Mutational analysis of a minibinder against a thioredoxin family protein

The target was a thioredoxin family protein from Microbacteriaceae.

Target sequence: MATIELLHIAGCPNSELTLVRLQRAVDNAMPSNTLITSTVVDSAETAAQVPFAGSPTILVDGVDLFPTDGRTTDLACRIYHTPNGPAGSPTQQQIEAALAAHG

Starting binder sequence: MSKLEKAFEILKKIEEKLGLSEEDYKNIPISENGIIVYYQVDSVDLSEIDENGKPISAPGLILEIMIFEDEIIIMVYDKNGKHLNKVIKKIPQ

Structure prediction before any mutation:
């Protein structure tokens, strides 16, 4: 069963939006018993210990679901390139497509 | 004036100071806590907003303006999403 983790920093306002979108995407694309773990990255030291690429980062089995972004130890927000332009969160559809491709 | 109406009023003032137009913005997520607006530009000078800001010129800069009840946060990223500059300005009250 896939392990899904949302990495985020305190003060990044997109984390709640991304969690909602991630939950909806998981409900649509994954088995009903799939759990999402939310993890706060609170230091550069902690950021260096996980594959964090800015807040929010979505991991599936420990691997960044959107791997084209570079890793960072900066406690900063992350930009996703969506069909509607740059944003601080991927769309639900992007998450669903990425989950399906993760196979 | 509602919280959202005040946030958009503040956004318009920021747009004027930074020389932004509606043609530059790409996305406006709205939340209960405020608004976040994304622009794509080739230059921006955050020193117009706060003394800690600086001018940046590069193709495809991404500008993120977050307006909440008590603060404004503006972030500049390169075209690949790498963080280049940040200013935070408190809203009085």
């Amino acid at each position: 069963m896939a392990t899904i983790e949302l990495l985020h920093i305190a003060g990044c306002p997109n984390s709640e939006l991304t969690l909602v979108r991630l939950q909806r995407a998981v409900d649509n694309a994954m088995p009903s018993n799939t759990l999402i773990t939310s993890t706060v990255v609170d230091s550069a030291e902690t950021a260096a210990q996980v594959p964090f690429a800015g807040s929010p980062t979505i991991l599936v089995d420990g691997v960044d679901l959107f791997p084209t972004d570079g890793r960072t130890t900066d406690l900063a927000c992350r930009i996703y390139h969506t069909p509607n332009g740059p944003a601080g969160s991927p769309t639900q559809q992007q998450i669903e497509a990425a989950l399906a491709a993760h196979g | 004036m509602s919280k959202l109406e005040k946030a958009f009023e503040i956004l318009k003032k920021i747009e004027e100071k930074l020389g932004l137009s509606e043609e530059d913005y790409k996305n406006i997520p709205i939340s209960e806590n405020g608004i976040i607006v994304y622009y794509q530009v080739d230059s921006v000078d955050l020193s117009e907003i706060d003394e800690n800001g600086k001018p940046i010129s590069a193709p495809g800069l991404i500008l993120e303006i977050m307006i909440f009840e008590d603060e404004i946060i503006i972030m500049v990223y390169d075209k690949n999403g790498k963080h280049l500059n940040k200013v935070i300005k408190k809203i009085p009250q």

All structures and binding outcomes described here were computed, not measured.

Trial 1. The predicted effect of E64Y on binding was detrimental relative to the starting design, the first reference. Binder Glu64, on strand 5, had only grazed target Asn14 and Gly88, and with tyrosine there the binder could not be placed reliably on the target. The site may have had too little room for an aromatic ring. The mutation was dropped.

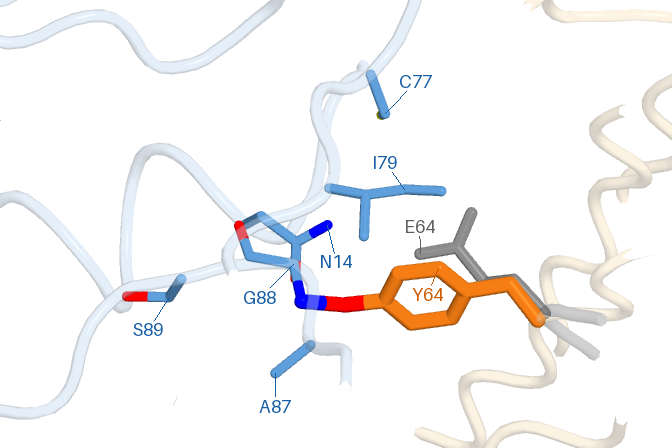
E64Y near target Asn14, Ile79 and Gly88, with the old side chain in gray, the new one in orange and target residues in blue. Throughout, dashed lines are the polar contacts of just the one model drawn; the text goes by what most predictions agree on, which may be fewer bonds.

Trial 2. Per the model, N27D with N80A probably did not alter affinity for the target. On binder strand 1, Asn27 had lightly touched target Thr82 and the loop from Asn84 to Ala87, whereas aspartate brushed only Pro86 and Ala87. In a binder loop, Ala80 gave up the faint contact of Asn80 with target His81. These marginal contacts apparently contributed little, and the reference was unchanged.

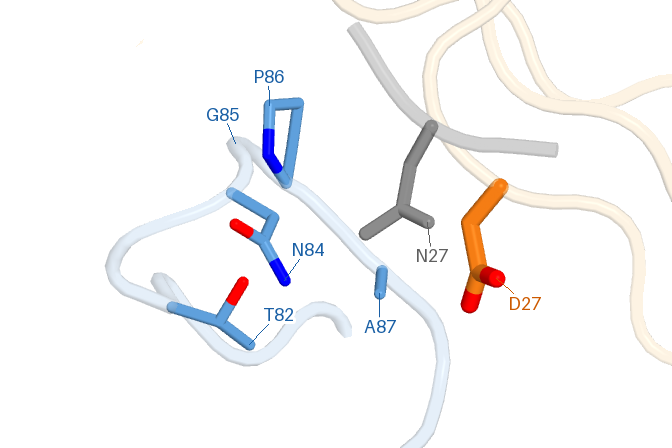
N27D beside target Thr82 and Asn84 to Ala87.

Trial 3. Applied to this binder, K26Q with I62F was predicted to be detrimental to binding. Binder Lys26, on strand 1, had rested against target Pro86, and Ile62, on strand 5, against target Ile79 and Pro86. The variant had no dependable binding mode and was set aside. Phenylalanine may have crowded a hydrophobic patch that suited isoleucine, but the loss of lysine could equally have been responsible.

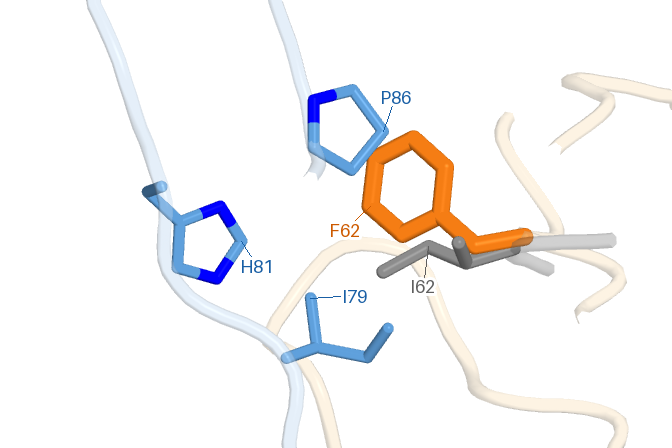
I62F with target Ile79, His81 and Pro86.

Trial 4. The computed effect of K26F with Y38V on binding was unfavorable. Binder Tyr38, on strand 2, had lain against target Pro86 and Ala87 and hydrogen-bonded to the backbone of Gly88, while binder Lys26 also leaned on Pro86. The variant's position on the target was uncertain. Valine has neither the reach nor the hydroxyl of tyrosine, a plausible cause, although the pair did not isolate it. Neither mutation was kept.

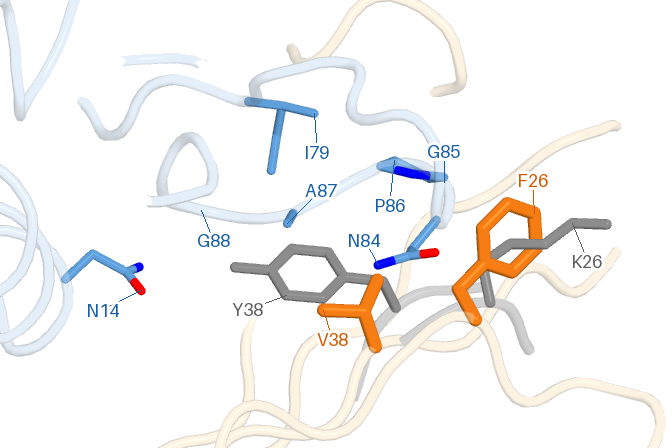
Y38V and K26F around target Asn14, Ile79 and Asn84 to Gly88.

Trial 5. According to the model, P29E with F68M probably boosted affinity for the target. Binder Pro29, on strand 1, had made no lasting contact, whereas glutamate formed a salt bridge with Arg21 on a target helix. In a binder loop, Met68 did not retain the packing of Phe68 against target Pro13, and elsewhere binder Tyr77 gained contact with target Arg78. The new charge pair offered a natural explanation, but neither mutation was tested alone. The double mutant became the reference.

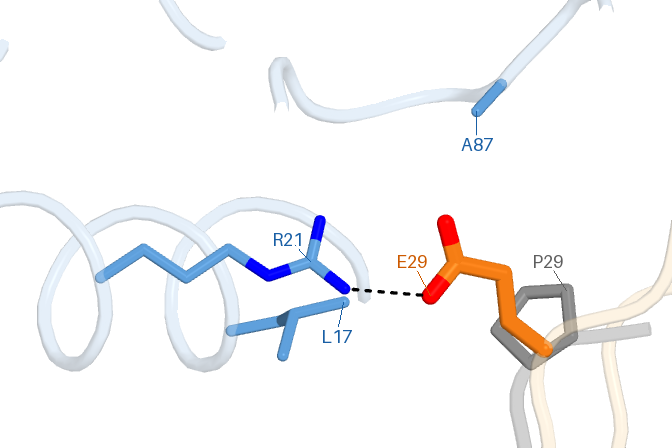
P29E near target Leu17, Arg21 and Ala87.

Trial 6. Applied to the new reference, E64N was predicted to be neutral for binding. Binder Glu64 by now hydrogen-bonded to target Asn14, and the shorter asparagine made no persistent contact. The salt bridge from binder Glu29 to target Arg21 also disappeared, as did the packing of binder Tyr77 against target Arg78. The contacts did not explain why these losses cost so little. Glu64 was retained.

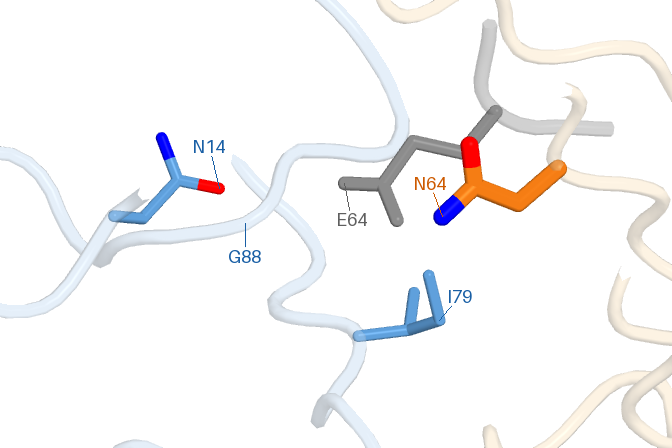
E64N with target Asn14, Ile79 and Gly88.

Trial 7. The modelled effect of M66L with Y77D on binding was strongly detrimental. Binder Met66, on strand 5, had covered target Pro13, and Tyr77, on strand 6, had lain across target Cys77, Arg78 and Ile79. No credible complex emerged for the variant, and it was discarded. Exchanging a broad ring for a small carboxylate near nonpolar Ile79 may have been costly, although a contribution from leucine could not be excluded.

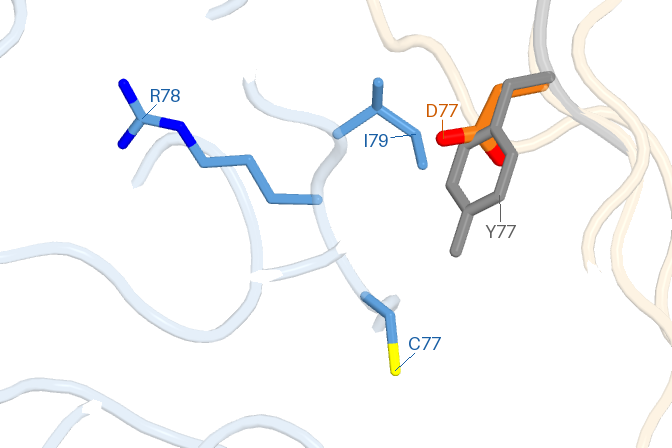
Y77D, overlaid on the reference pose, beside target Cys77, Arg78 and Ile79.

Trial 8. Per the model, N27R with I73L probably lowered affinity a great deal. In this reference, binder Asn27 packed against target Asn84 and hydrogen-bonded to the backbone of Pro86, while binder Ile73, on strand 6, just reached target Pro13. The variant found no well-defined placement. A long arginine may have been unable to reproduce the short amide's bond, but the altered branching at position 73 could also have mattered. The reference stood.

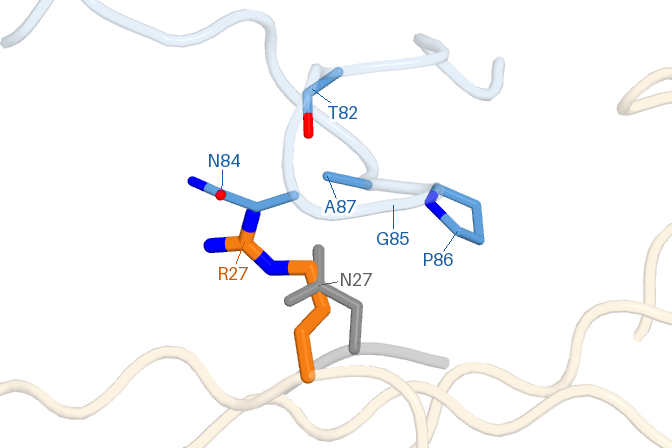
N27R alongside target Thr82 and Asn84 to Ala87.

Trial 9. In this binder, Y38Q was predicted to be highly detrimental to binding. Binder Tyr38 had contacted target Ile79, Pro86 and Ala87 while bonding to the Gly88 backbone, and with glutamine the binding mode became uncertain. Glutamine can form hydrogen bonds but lacks a broad, rigid face, so this single mutation suggested that ring packing was important. Tyrosine stayed.

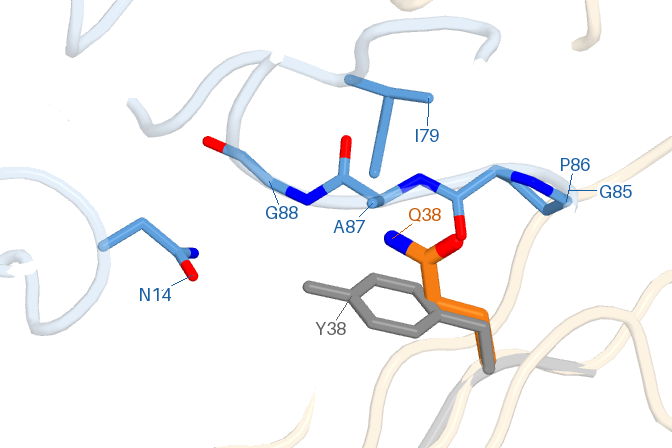
Y38Q, overlaid on the reference pose, with target Ile79 and Gly85 to Gly88.

Trial 10. The predicted effect of K26D on binding was detrimental. Binder Lys26 had packed against target Pro86, whereas aspartate only skimmed Asn84 and Pro86. The methylene groups of lysine can act as a nonpolar surface for a proline ring, and aspartate was probably too short and polar to replace them. The mutation was not carried forward.

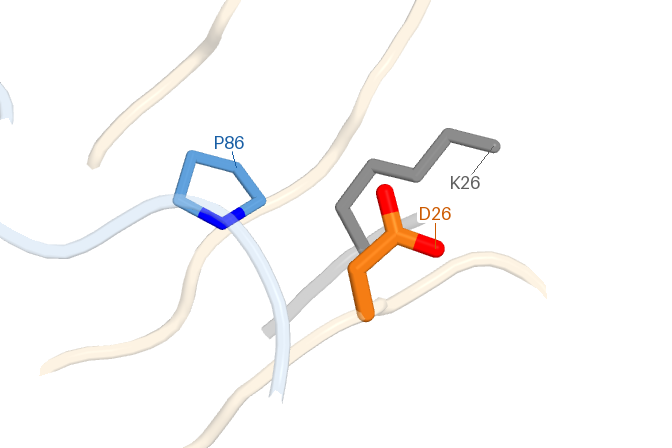
K26D next to target Pro86.

Trial 11. By the model's estimate, Y38H probably lowered affinity for the target. Binder His38 preserved the packing against target Pro86 and Ala87 and the bond to the Gly88 backbone, but not the contact with Ile79. Elsewhere, binder Glu29 gained contact with target Leu17, and binder Tyr77 lost target Arg78. The penalty was milder than with glutamine, consistent with a smaller ring doing part of tyrosine's work. The reference kept Tyr38.

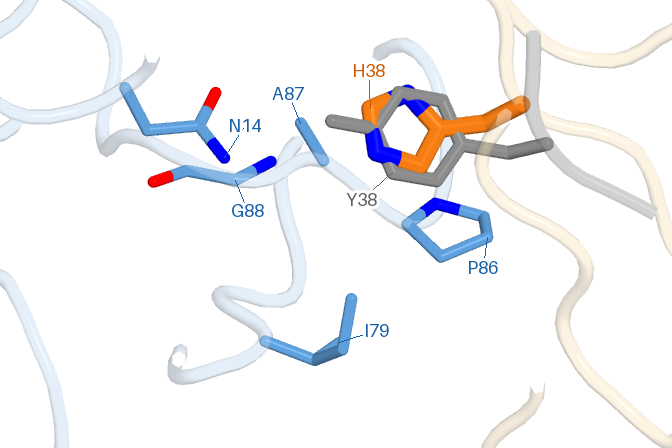
Y38H among target Asn14, Ile79, Pro86, Ala87 and Gly88.

Trial 12. Applied to this binder, I36Y was predicted to be beneficial for binding. On binder strand 2, Ile36 had scarcely reached target Asn14, whereas tyrosine packed against it. Binder Asn33 also gained a hydrogen bond to target Glu16, although binder Tyr77 lost its contact with target Arg78. The larger side chain seemed to close a gap beside the target helix, and the variant became the reference.

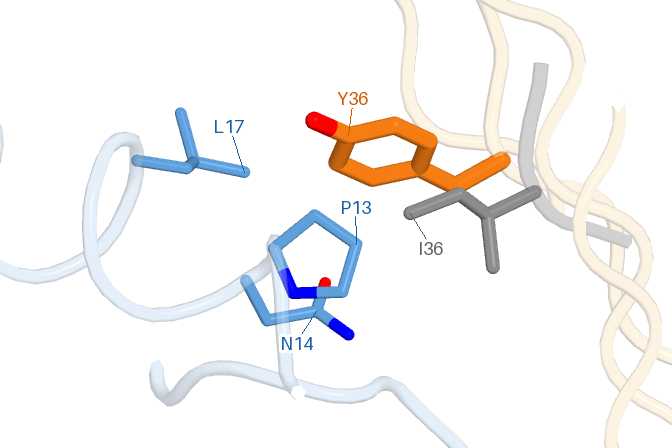
I36Y near target Pro13, Asn14 and Leu17.

Trial 13. The computed effect of Y77H on binding was favorable. Binder His77 lay against target Cys77 and Ile79, just as tyrosine had, so the contacts alone did not account for the gain. A compact ring may have fitted this loop more comfortably while still offering a flat packing surface, which the aspartate of trial 7 lacked. Y77H was added to the reference.

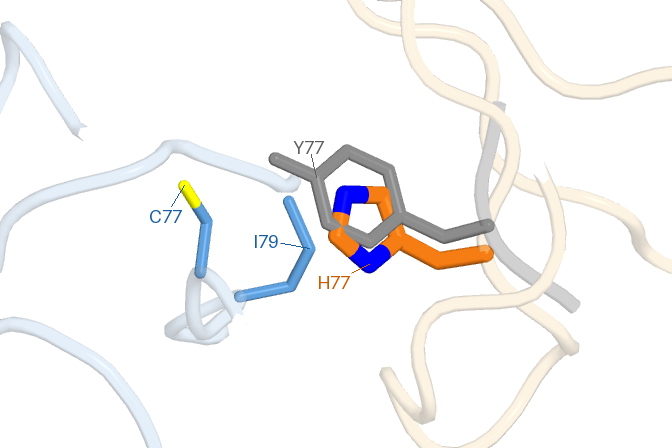
Y77H beside target Cys77 and Ile79.

Trial 14. Per the model, K86E probably reduced affinity sharply. Binder Lys86, on strand 7, had hydrogen-bonded to the backbone of target Gly11, and the glutamate variant could not be positioned with confidence. Lysine can donate a hydrogen bond to a backbone carbonyl and a carboxylate cannot, so the charge reversal may have removed an anchor. Lys86 was retained.

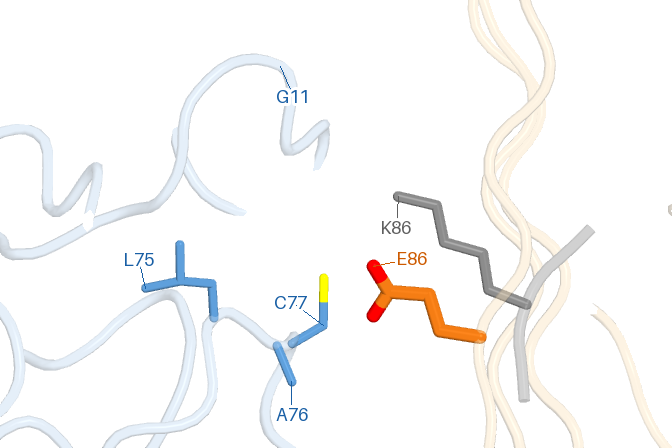
K86E with target Gly11, Leu75, Ala76 and Cys77.

Trial 15. Applied together, E64S and M75D were predicted to benefit binding. Binder Ser64 gave up the glutamate's bond to target Asn14 and lightly touched Ile79. On binder strand 6, Asp75 only grazed target Cys77, against which Met75 had packed. The gains lay elsewhere: binder Tyr36 packed against target Pro13, binder Tyr38 bonded to target Asn14, and binder His77 bonded to the backbone of target Cys77. Shorter side chains may have let these rings settle into place, though the share of each mutation was unknown. Both entered the reference.

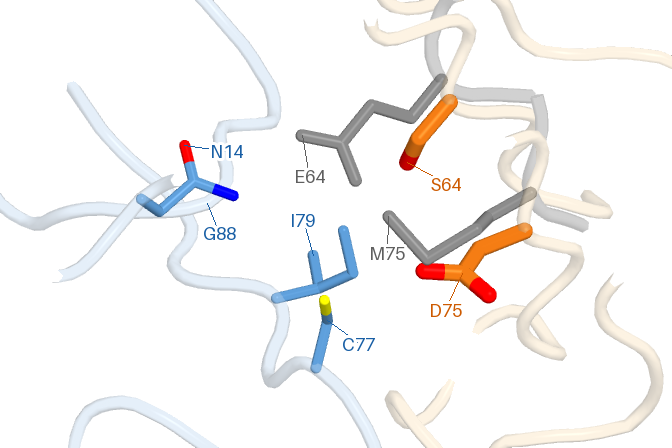
E64S and M75D near target Asn14, Cys77, Ile79 and Gly88.

Trial 16. The modelled effect of K90E on binding was neutral. Neither lysine nor glutamate at binder position 90 made a lasting contact with the target. This was the same charge reversal as in trial 14, on the same strand, which suggested that the earlier penalty arose from a local interaction rather than from overall charge. The reference did not change.

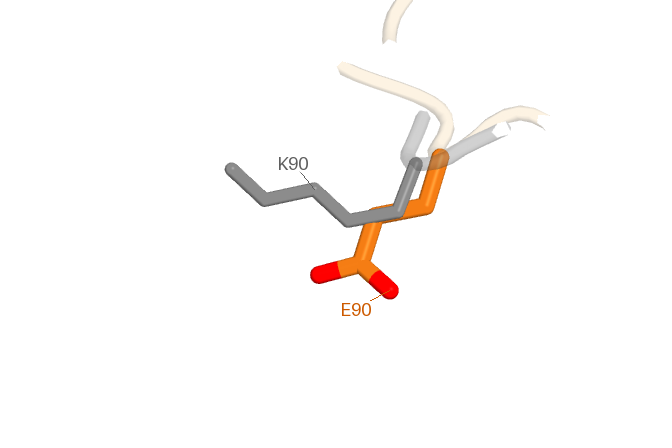
K90E on the binder, with no target residue near enough to be shown.

Trial 17. According to the model, Y38R with M66L probably lowered affinity severely. Binder Tyr38 by now bonded to both target Asn14 and the Gly88 backbone while resting on Ile79, Pro86 and Ala87, and binder Met66 still covered target Pro13. The variant gave no reliable complex and was rejected. Losing the ring was a likely cause, given trial 9. However, M66L had now appeared in two strongly unfavorable pairs, and its own effect remained unresolved.

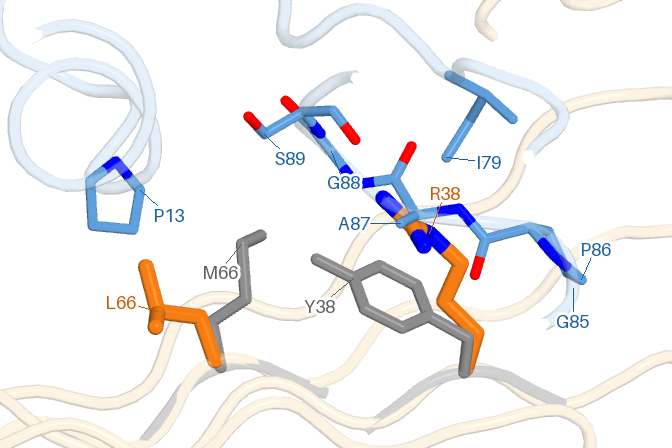
Y38R and M66L, overlaid on the reference pose, with target Pro13, Ile79 and Gly85 to Ser89.

Trial 18. Applied to this binder, Q40L was predicted to be detrimental to binding. Neither glutamine nor leucine at this site on binder strand 2 touched the target consistently, yet binder Glu29 lost its packing against target Leu17. With no direct contact to explain it, the penalty may have reflected a small shift in how the binder sat. Gln40 stayed.

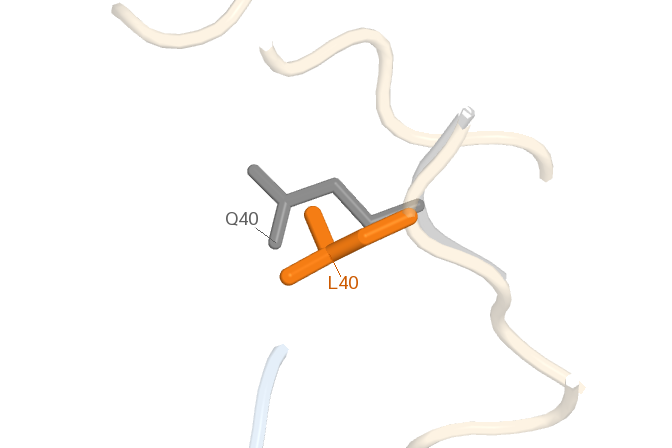
Q40L on the binder, with no target residue within drawing distance.

Trial 19. The predicted effect of Q40L with K86E on binding was unfavorable. Binder position 40 again made no stable contact, and Glu86 lost the lysine's bond to the backbone of target Gly11. Binder Glu29 also parted from target Leu17, and binder Tyr38 lost its bond to target Asn14. The penalty was smaller than for K86E alone in trial 14, but the reference had since changed, so this did not show that leucine compensated. Neither mutation was kept.

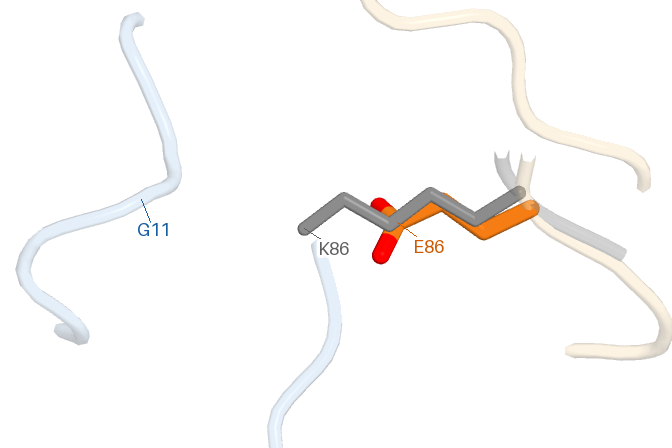
K86E near target Gly11.

The best design overall was the reference established in trial 15. It carried P29E, I36Y, E64S, F68M, M75D and Y77H, and it was predicted to bind far better than the starting design, through a confidently modelled interface.

Final binder sequence: MSKLEKAFEILKKIEEKLGLSEEDYKNIEISENGIYVYYQVDSVDLSEIDENGKPISAPGLILSIMIMEDEIIIDVHDKNGKHLNKVIKKIPQ

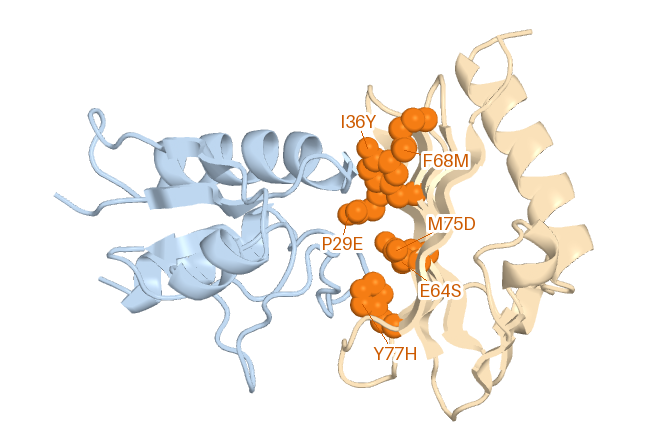
The whole final complex, with the target in pale blue, the binder in pale orange and the side chains that differ from the start as orange spheres.

The predictions favored a binder that combined packing with backbone hydrogen bonds along the target loop from Cys77 to Gly88. Binder position 38 had the clearest requirement: tyrosine supplied both a broad ring and a hydroxyl, and every variant replacing it fared worse. Around it, the long stem of binder Lys26 and the aliphatic Ile62 met target Pro86, and the short amide of binder Asn27 bonded to that proline's backbone. At binder position 77, a compact histidine was preferred against target Cys77 and Ile79, while binder His83, never varied, rested on target Ala76.

On the target's helical side, the predictions favored tyrosine at binder position 36, which finally packed against target Pro13 and bonded to its backbone. The nonpolar binder residues Met66, Met68 and Ile73 also gathered around that proline in the final model, and binder Lys86 supplied a donor for the nearby backbone of target Gly11. An acid at binder position 29, opposite target Arg21, and short side chains at binder positions 64 and 75 belonged to favorable pairs, so their individual value was less certain.

The predictions argued against replacing binder Tyr38, placing acids at binder positions 26 or 86, putting a bulky ring at 64, or exchanging Gln40 for leucine. Phe62, Arg27, Leu66, Leu73 and Asp77 in the binder also warranted caution, although each was seen only alongside another mutation.